# Reading a minibinder's interface with ribosomal protein uL22

The target is large ribosomal subunit protein uL22, from the TACK group: MPSFRYSLVEADKSRSAKASLREVRISPKHAVEVARFVKGLRIPEARERLEAVVKREIPVPFRRYRKKVPHRRGVEGFDSGRYPVKTARFFLRLISQLEANAEYKGLSPDRMRITGIVVHRGRKLKRYMPRAFGRATPRFETLTHVEALAVEEAG

The starting design is a 79-residue minibinder: EEIYVNVYVEKNEYGNYEIYIYIYFPDGSIDESFIIFLGDKEPVRQVIENTLYNVFGDNITMEWKKEGPDYKIIVRPHQ

The site centers on the target strand from R113 to R121, which pairs with the binder's third strand. Beside it lie the target's V32, R36 and K39, while its N-terminal loop meets the binder's helix. Every structure and every effect on binding here is a computational prediction, not a measurement.

Each round makes two swaps in the template, the best binder so far.

## The paired strands and their surroundings

Should I expect S to L at position 33 and I to K at position 35 to change binding?

Yes, much for the worse, by prediction. In the template's third strand, S33 hydrogen-bonds to target H120 and I35 rests on target V118. The variant cannot be placed reliably, so a poor match between lysine and that nonpolar spot is only an inference.

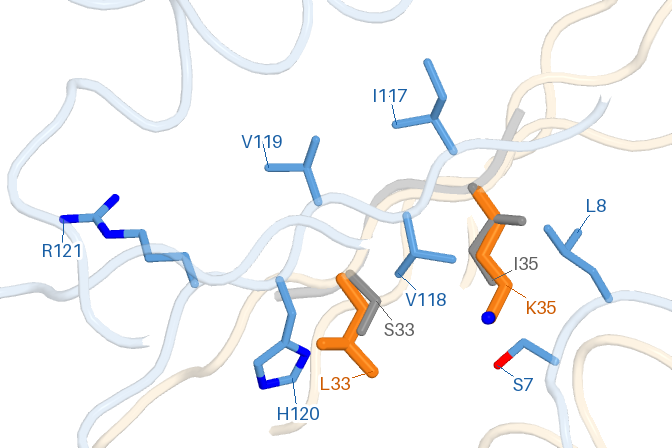
The swaps I to K at position 35 and S to L at position 33 are overlaid on the earlier pose near target V118 and H120, with old side chains gray, new ones orange and target residues blue. Here and below, any dashes link polar atoms that lie close in one sampled model; the text follows the consensus of the predictions, so the two can differ.

With V to N at position 47 and T to Q at position 51, does the binder hold more tightly?

No; predicted binding is far weaker. On the template's helix, V47 grazes target S7 and T51 hydrogen-bonds to it. No trustworthy pose emerges for the variant, leaving the cause open.

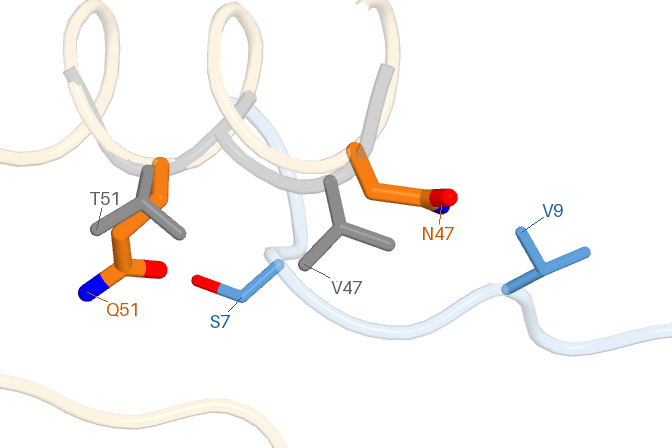
T to Q at position 51 and V to N at position 47 are overlaid on the earlier pose beside target S7 and V9.

Do N to D at position 16 and D to E at position 31 bring about stronger binding?

Yes, much stronger binding is predicted, and both swaps enter the template. On the binder's second strand, D16 forms a salt bridge with target K39, which N16 only brushed. On the third, D31 skimmed the target, whereas the longer E31 hydrogen-bonds to target H120 and lies against G122 and R123. The pose shifts, bringing binder F25 and D27 onto target R123. Added charge and added reach may both help.

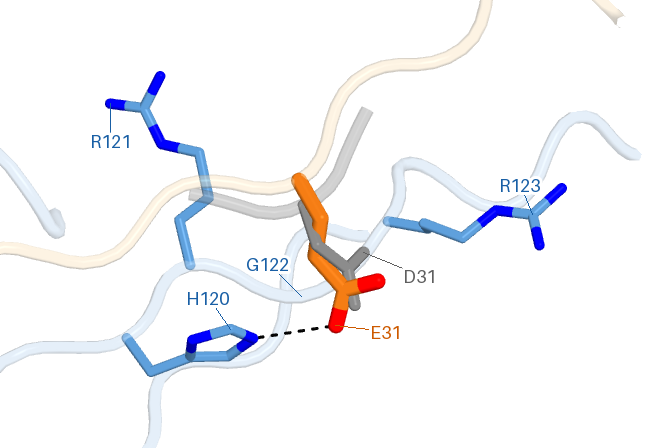
D to E at position 31 is shown with target H120 through R123.

Would E to K at position 18 and E to D at position 42 hurt the binder's grip?

Yes, they are expected to weaken it greatly. Binder E18, on the second strand, bridges to target R36 and R63; in a shifted pose, K18 hydrogen-bonds to target Y65 instead. Shortening binder loop residue E42 loses its hold on target V9. Lysine probably suits the arginines poorly, though either loss could matter.

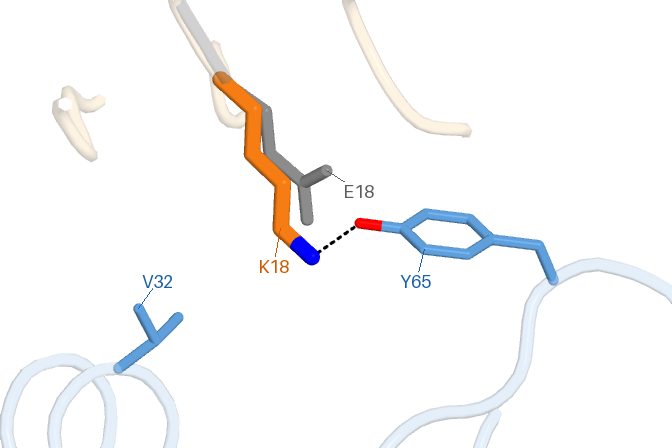
E to K at position 18 appears near target V32 and Y65, with the old binder overlaid on the new pose.

Should I expect E to D at position 31 and N to S at position 54 to leave binding intact?

No, modelled binding changes sharply for the worse. Binder D31 loses the bond to target H120. On the binder's helix, S54 keeps target R5 but gives up the hydrogen bonds to target S3 and S7. Both replacements appear too short.

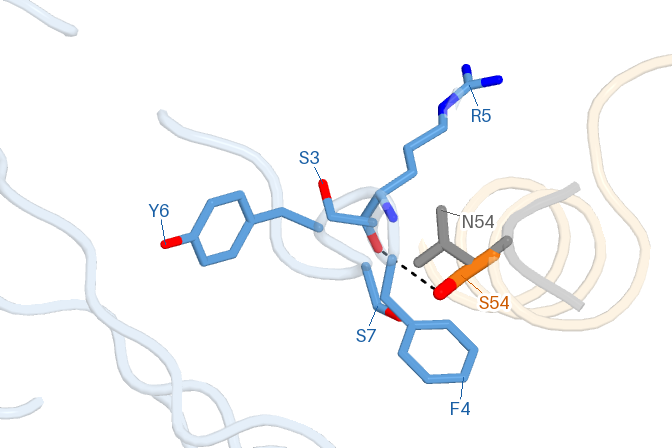
N to S at position 54 is shown with target S3 through S7.

## Around target K39 and along the strand

With I to A at position 35 and L to E at position 38, does the binder hold more tightly?

Yes, far more tightly in the prediction, and this becomes the template. Like the leucine, binder E38 touches target K39 and pairs with the backbone of target T115, but it adds salt bridges to target K39 and R113. Binder A35 largely withdraws from target V118. The charge pairing is a plausible cause, although this round cannot separate the swaps.

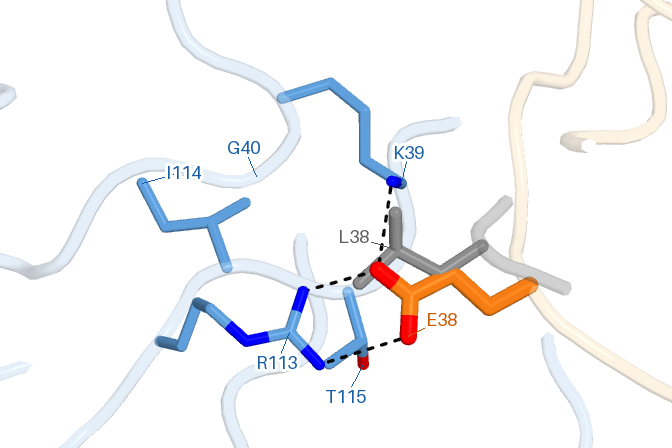
L to E at position 38 is shown with target K39, R113 and T115.

Do I to V at position 36 and E to A at position 38 bring about stronger binding?

No, computed binding weakens greatly. Binder V36 still touches target K39 but no longer nestles against target R36 and I117, and binder A38 forfeits the salt bridges. Both keep their backbone hydrogen bonds, suggesting that strand pairing needs support from side chains.

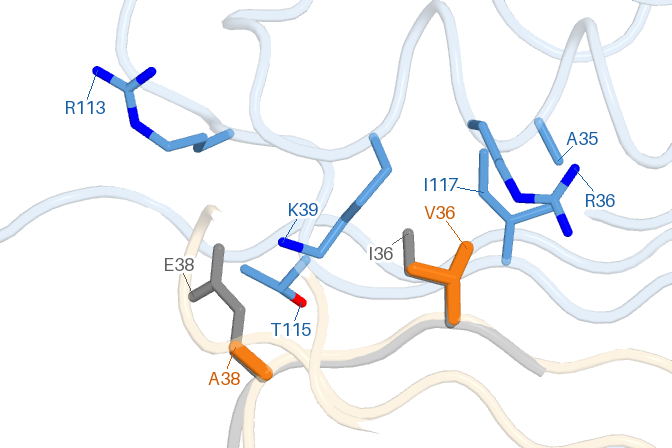
I to V at position 36 and E to A at position 38 appear among target R36, K39, R113 and I117.

Would E to Q at position 32 and I to W at position 36 hurt the grip?

Yes, severely, by prediction. Template E32 forms a salt bridge with target R121, and I36 fits among target R36, K39 and I117. Glutamine removes the charge and tryptophan may be too bulky, but the variant has no dependable pose to confirm either cause.

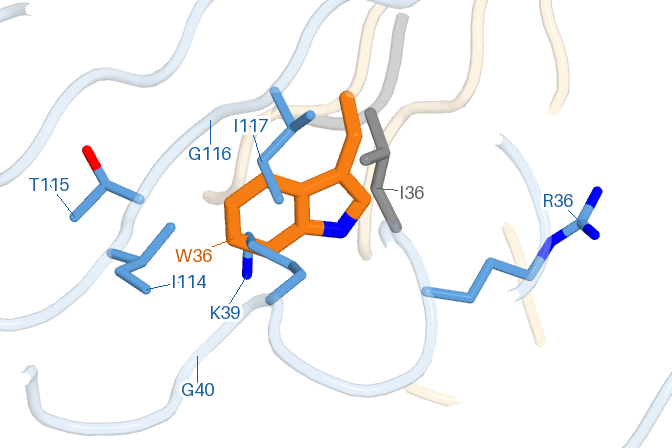
I to W at position 36 is overlaid on the earlier pose near target R36, K39 and I117.

Should I expect F to S at position 25 and N to L at position 50 to change binding?

Yes, predicted binding becomes far worse. The template's F25, on the second strand, leans on target R123, and its helical N50 hydrogen-bonds to the backbone of target S7. The variant's placement is uncertain, but serine lacks the ring and leucine's side chain cannot hydrogen-bond.

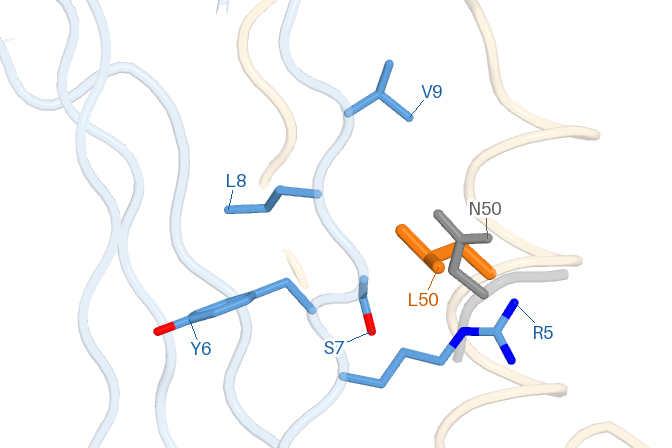
N to L at position 50 is overlaid on the earlier pose beside target R5 through V9.

With F to L at position 25 and E to D at position 38, does the binder hold more tightly?

No; modelled binding is weaker. Binder L25 loses target R123, while D38 keeps the salt bridge to target K39 but not to R113. Charge alone seems insufficient here without glutamate's length, and the missing ring may also count.

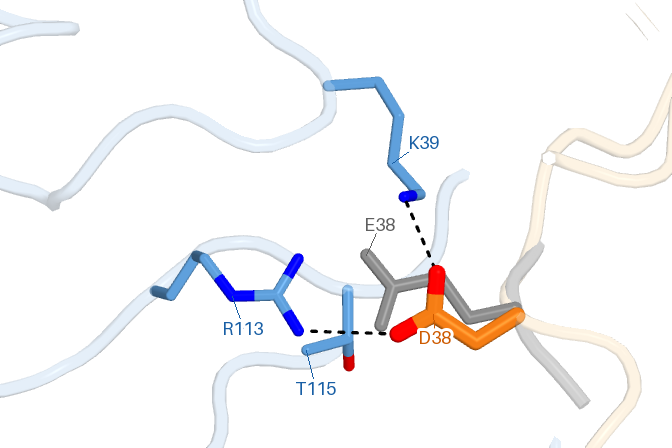
E to D at position 38 is shown with target K39, R113 and T115.

Do F to V at position 34 and T to N at position 51 bring about stronger binding?

No, binding is predicted to weaken. Binder F34 spans target V32 and R36, whereas V34 reaches only V32, and nearby binder I36 loses its packing against target I117. Binder N51 preserves the hydrogen bond to target S7, so thinner packing along the strand is the likelier explanation.

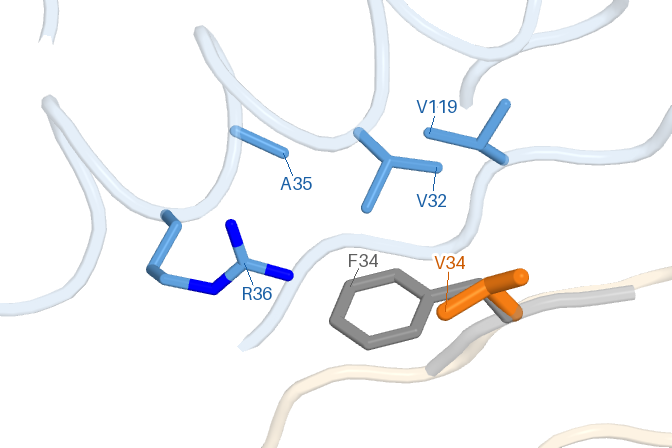
F to V at position 34 is shown with target V32, R36 and V119.

## Around target H120 and R123

Would E to I at position 10 and E to Y at position 31 hurt the grip?

Yes, they are expected to weaken it. On the binder's first strand, I10 drops a salt bridge with target R63. Binder Y31 still lies against target G122 and R123 but lacks the hydrogen bond to H120, so bulk may be a poor substitute for these polar contacts.

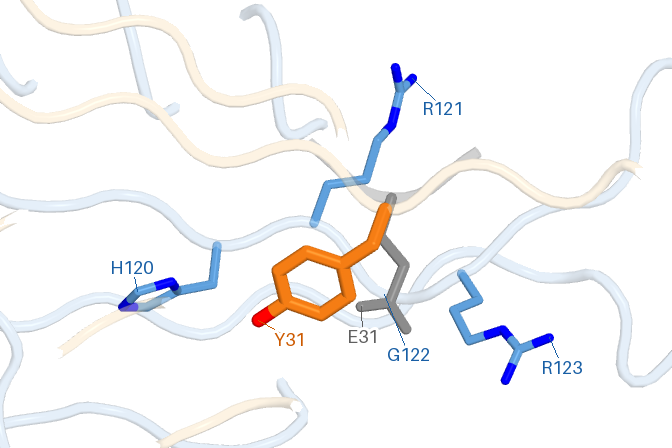
E to Y at position 31 is shown with target H120 through R123.

Should I expect E to D at position 31 and D to E at position 70 to leave binding intact?

No, computed binding changes for the worse. Binder D31 again falls short of target H120, and E70, on the fifth strand, loses aspartate's salt bridge with target K68. Both swaps preserve charge, which points to geometry.

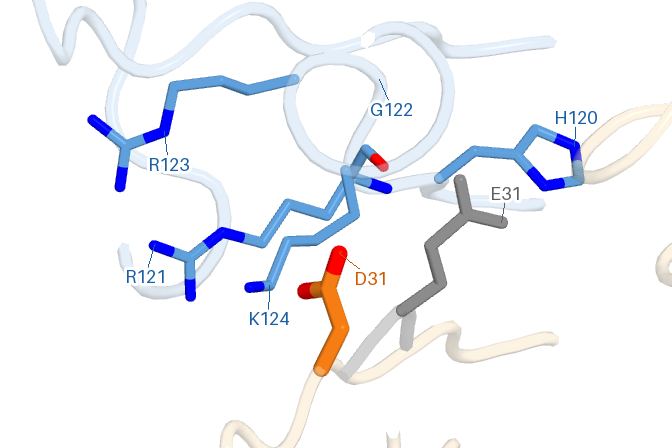
E to D at position 31 is shown with target H120 through K124.

With F to Y at position 25 and K to E at position 41, does the binder hold more tightly?

Yes, tighter binding is predicted, and both swaps join the template. Binder Y25 keeps a ring against target R123, which gains a salt bridge from binder D27 and a hydrogen bond from binder S29. Neither K nor E at loop position 41 makes lasting contact. The swapped residues' own contacts do not explain the gain, though extra negative charge may suit this basic target.

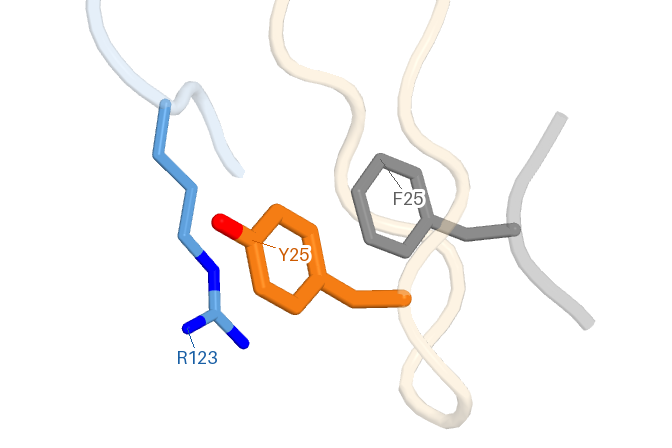
F to Y at position 25 is shown with target R123.

On this template, do E to D at position 31 and N to S at position 54 bring about stronger binding?

No, predicted binding weakens, though less steeply than in the earlier round with this pair. Binder D31 lets go of target H120 and S54 loses target S7, again suggesting too little reach. Backbone pairing between binder I30 and target K124 also disappears.

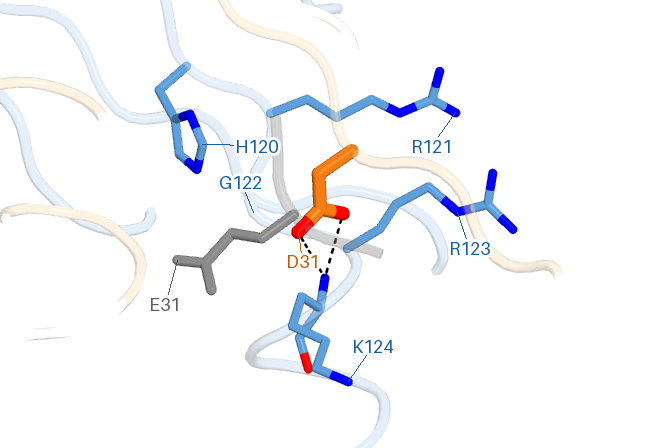
E to D at position 31 appears beside target H120, R123 and K124.

Would E to Q at position 31 and G to E at position 57 hurt the grip?

Yes, the modelled grip loosens. Binder Q31 has glutamate's length without its charge, and hydrogen-bonds to the backbone of target R121 instead of to H120. In a binder loop, G57 grazed target P2, while E57 finds no stable partner. Charge may therefore matter at position 31, although losing glycine could contribute.

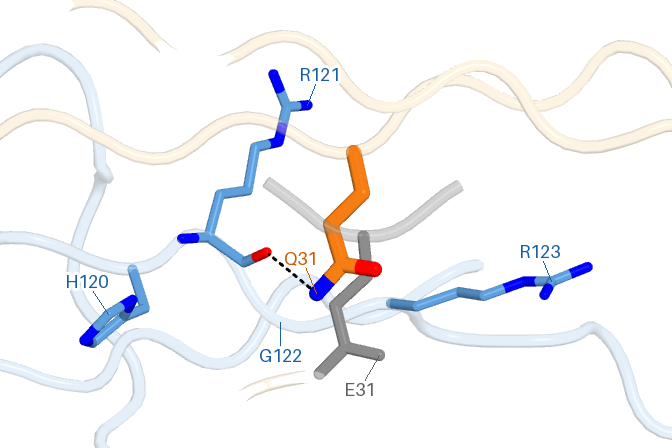
E to Q at position 31 is shown with target H120 through R123.

Should I expect S to E at position 29 and F to I at position 37 to change binding?

No, predicted binding stays about the same, and the template is kept. Binder S29 hydrogen-bonds to target R123 and F37 rests on target L8; their replacements make only glancing contact. New packing elsewhere, of binder Y8 on target H71 and binder E18 on target R36, may compensate.

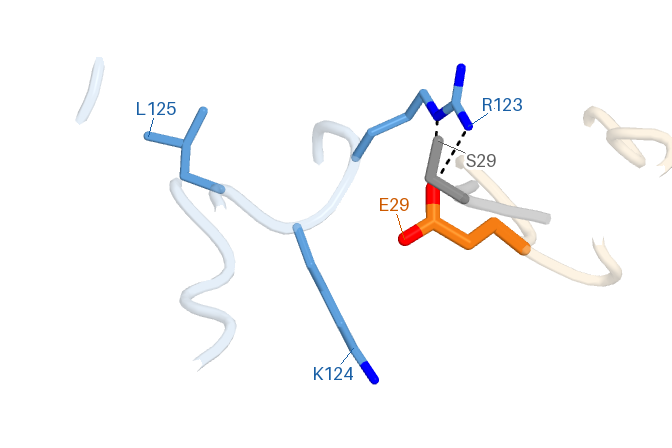
S to E at position 29 is shown with target R123, K124 and L125.

With D to K at position 16 and S to L at position 33, does the binder hold more tightly?

No; computed binding is far weaker. Binder K16 puts a positive charge beside target K39, where aspartate made a salt bridge. Binder L33 still touches target H120 but loses serine's hydrogen bond. Repulsion and the missing bond could both contribute.

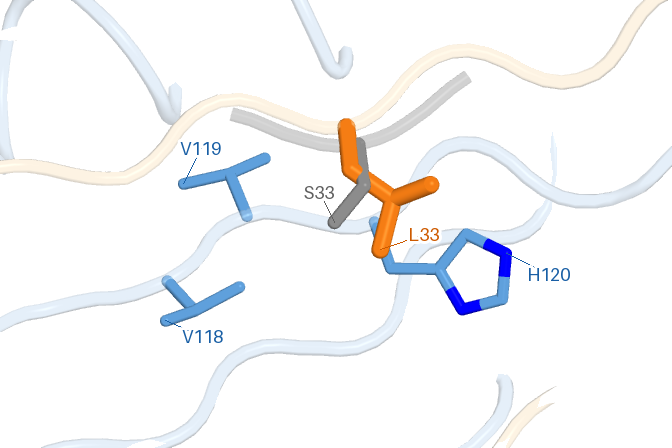
S to L at position 33 is shown with target V118, V119 and H120.

## The whole interface

The best design overall carries D16, Y25, E31, A35, E38 and E41, and is predicted to bind far better than the start: EEIYVNVYVEKNEYGDYEIYIYIYYPDGSIEESFAIFEGDEEPVRQVIENTLYNVFGDNITMEWKKEGPDYKIIVRPHQ

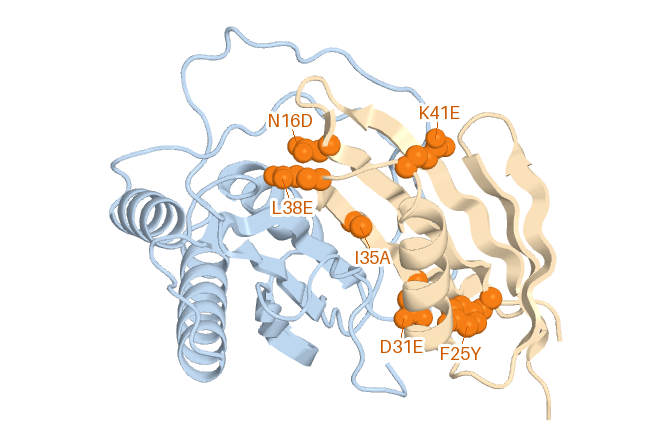
The final complex shows the target in pale blue and the binder in pale orange, with side chains that differ from the start as orange spheres.

The predictions favor a binder strand that pairs with the target from T115 to K124, with a nonpolar middle: a ring at binder position 34 against target V32 and R36, and isoleucine at 36 against target K39 and I117. Around this they favor well-placed acids, with binder D16 facing target K39, E18 facing R36, E31 facing H120, E32 facing R121, and E38 reaching both K39 and R113.

They also favor an aromatic residue at binder position 25 against target R123, serine at 33 for target H120, and the binder's polar N50, T51 and N54 along the target's N-terminal loop.

Because swaps come in pairs, each single-position preference is an inference. With that caution, the predictions argue against lysine at binder positions 16, 18 or 35, shortening the glutamates at 31 or 38, shrinking 34, resizing 36, and replacing the hydrogen-bonding side chains at 33 or 50 with leucine.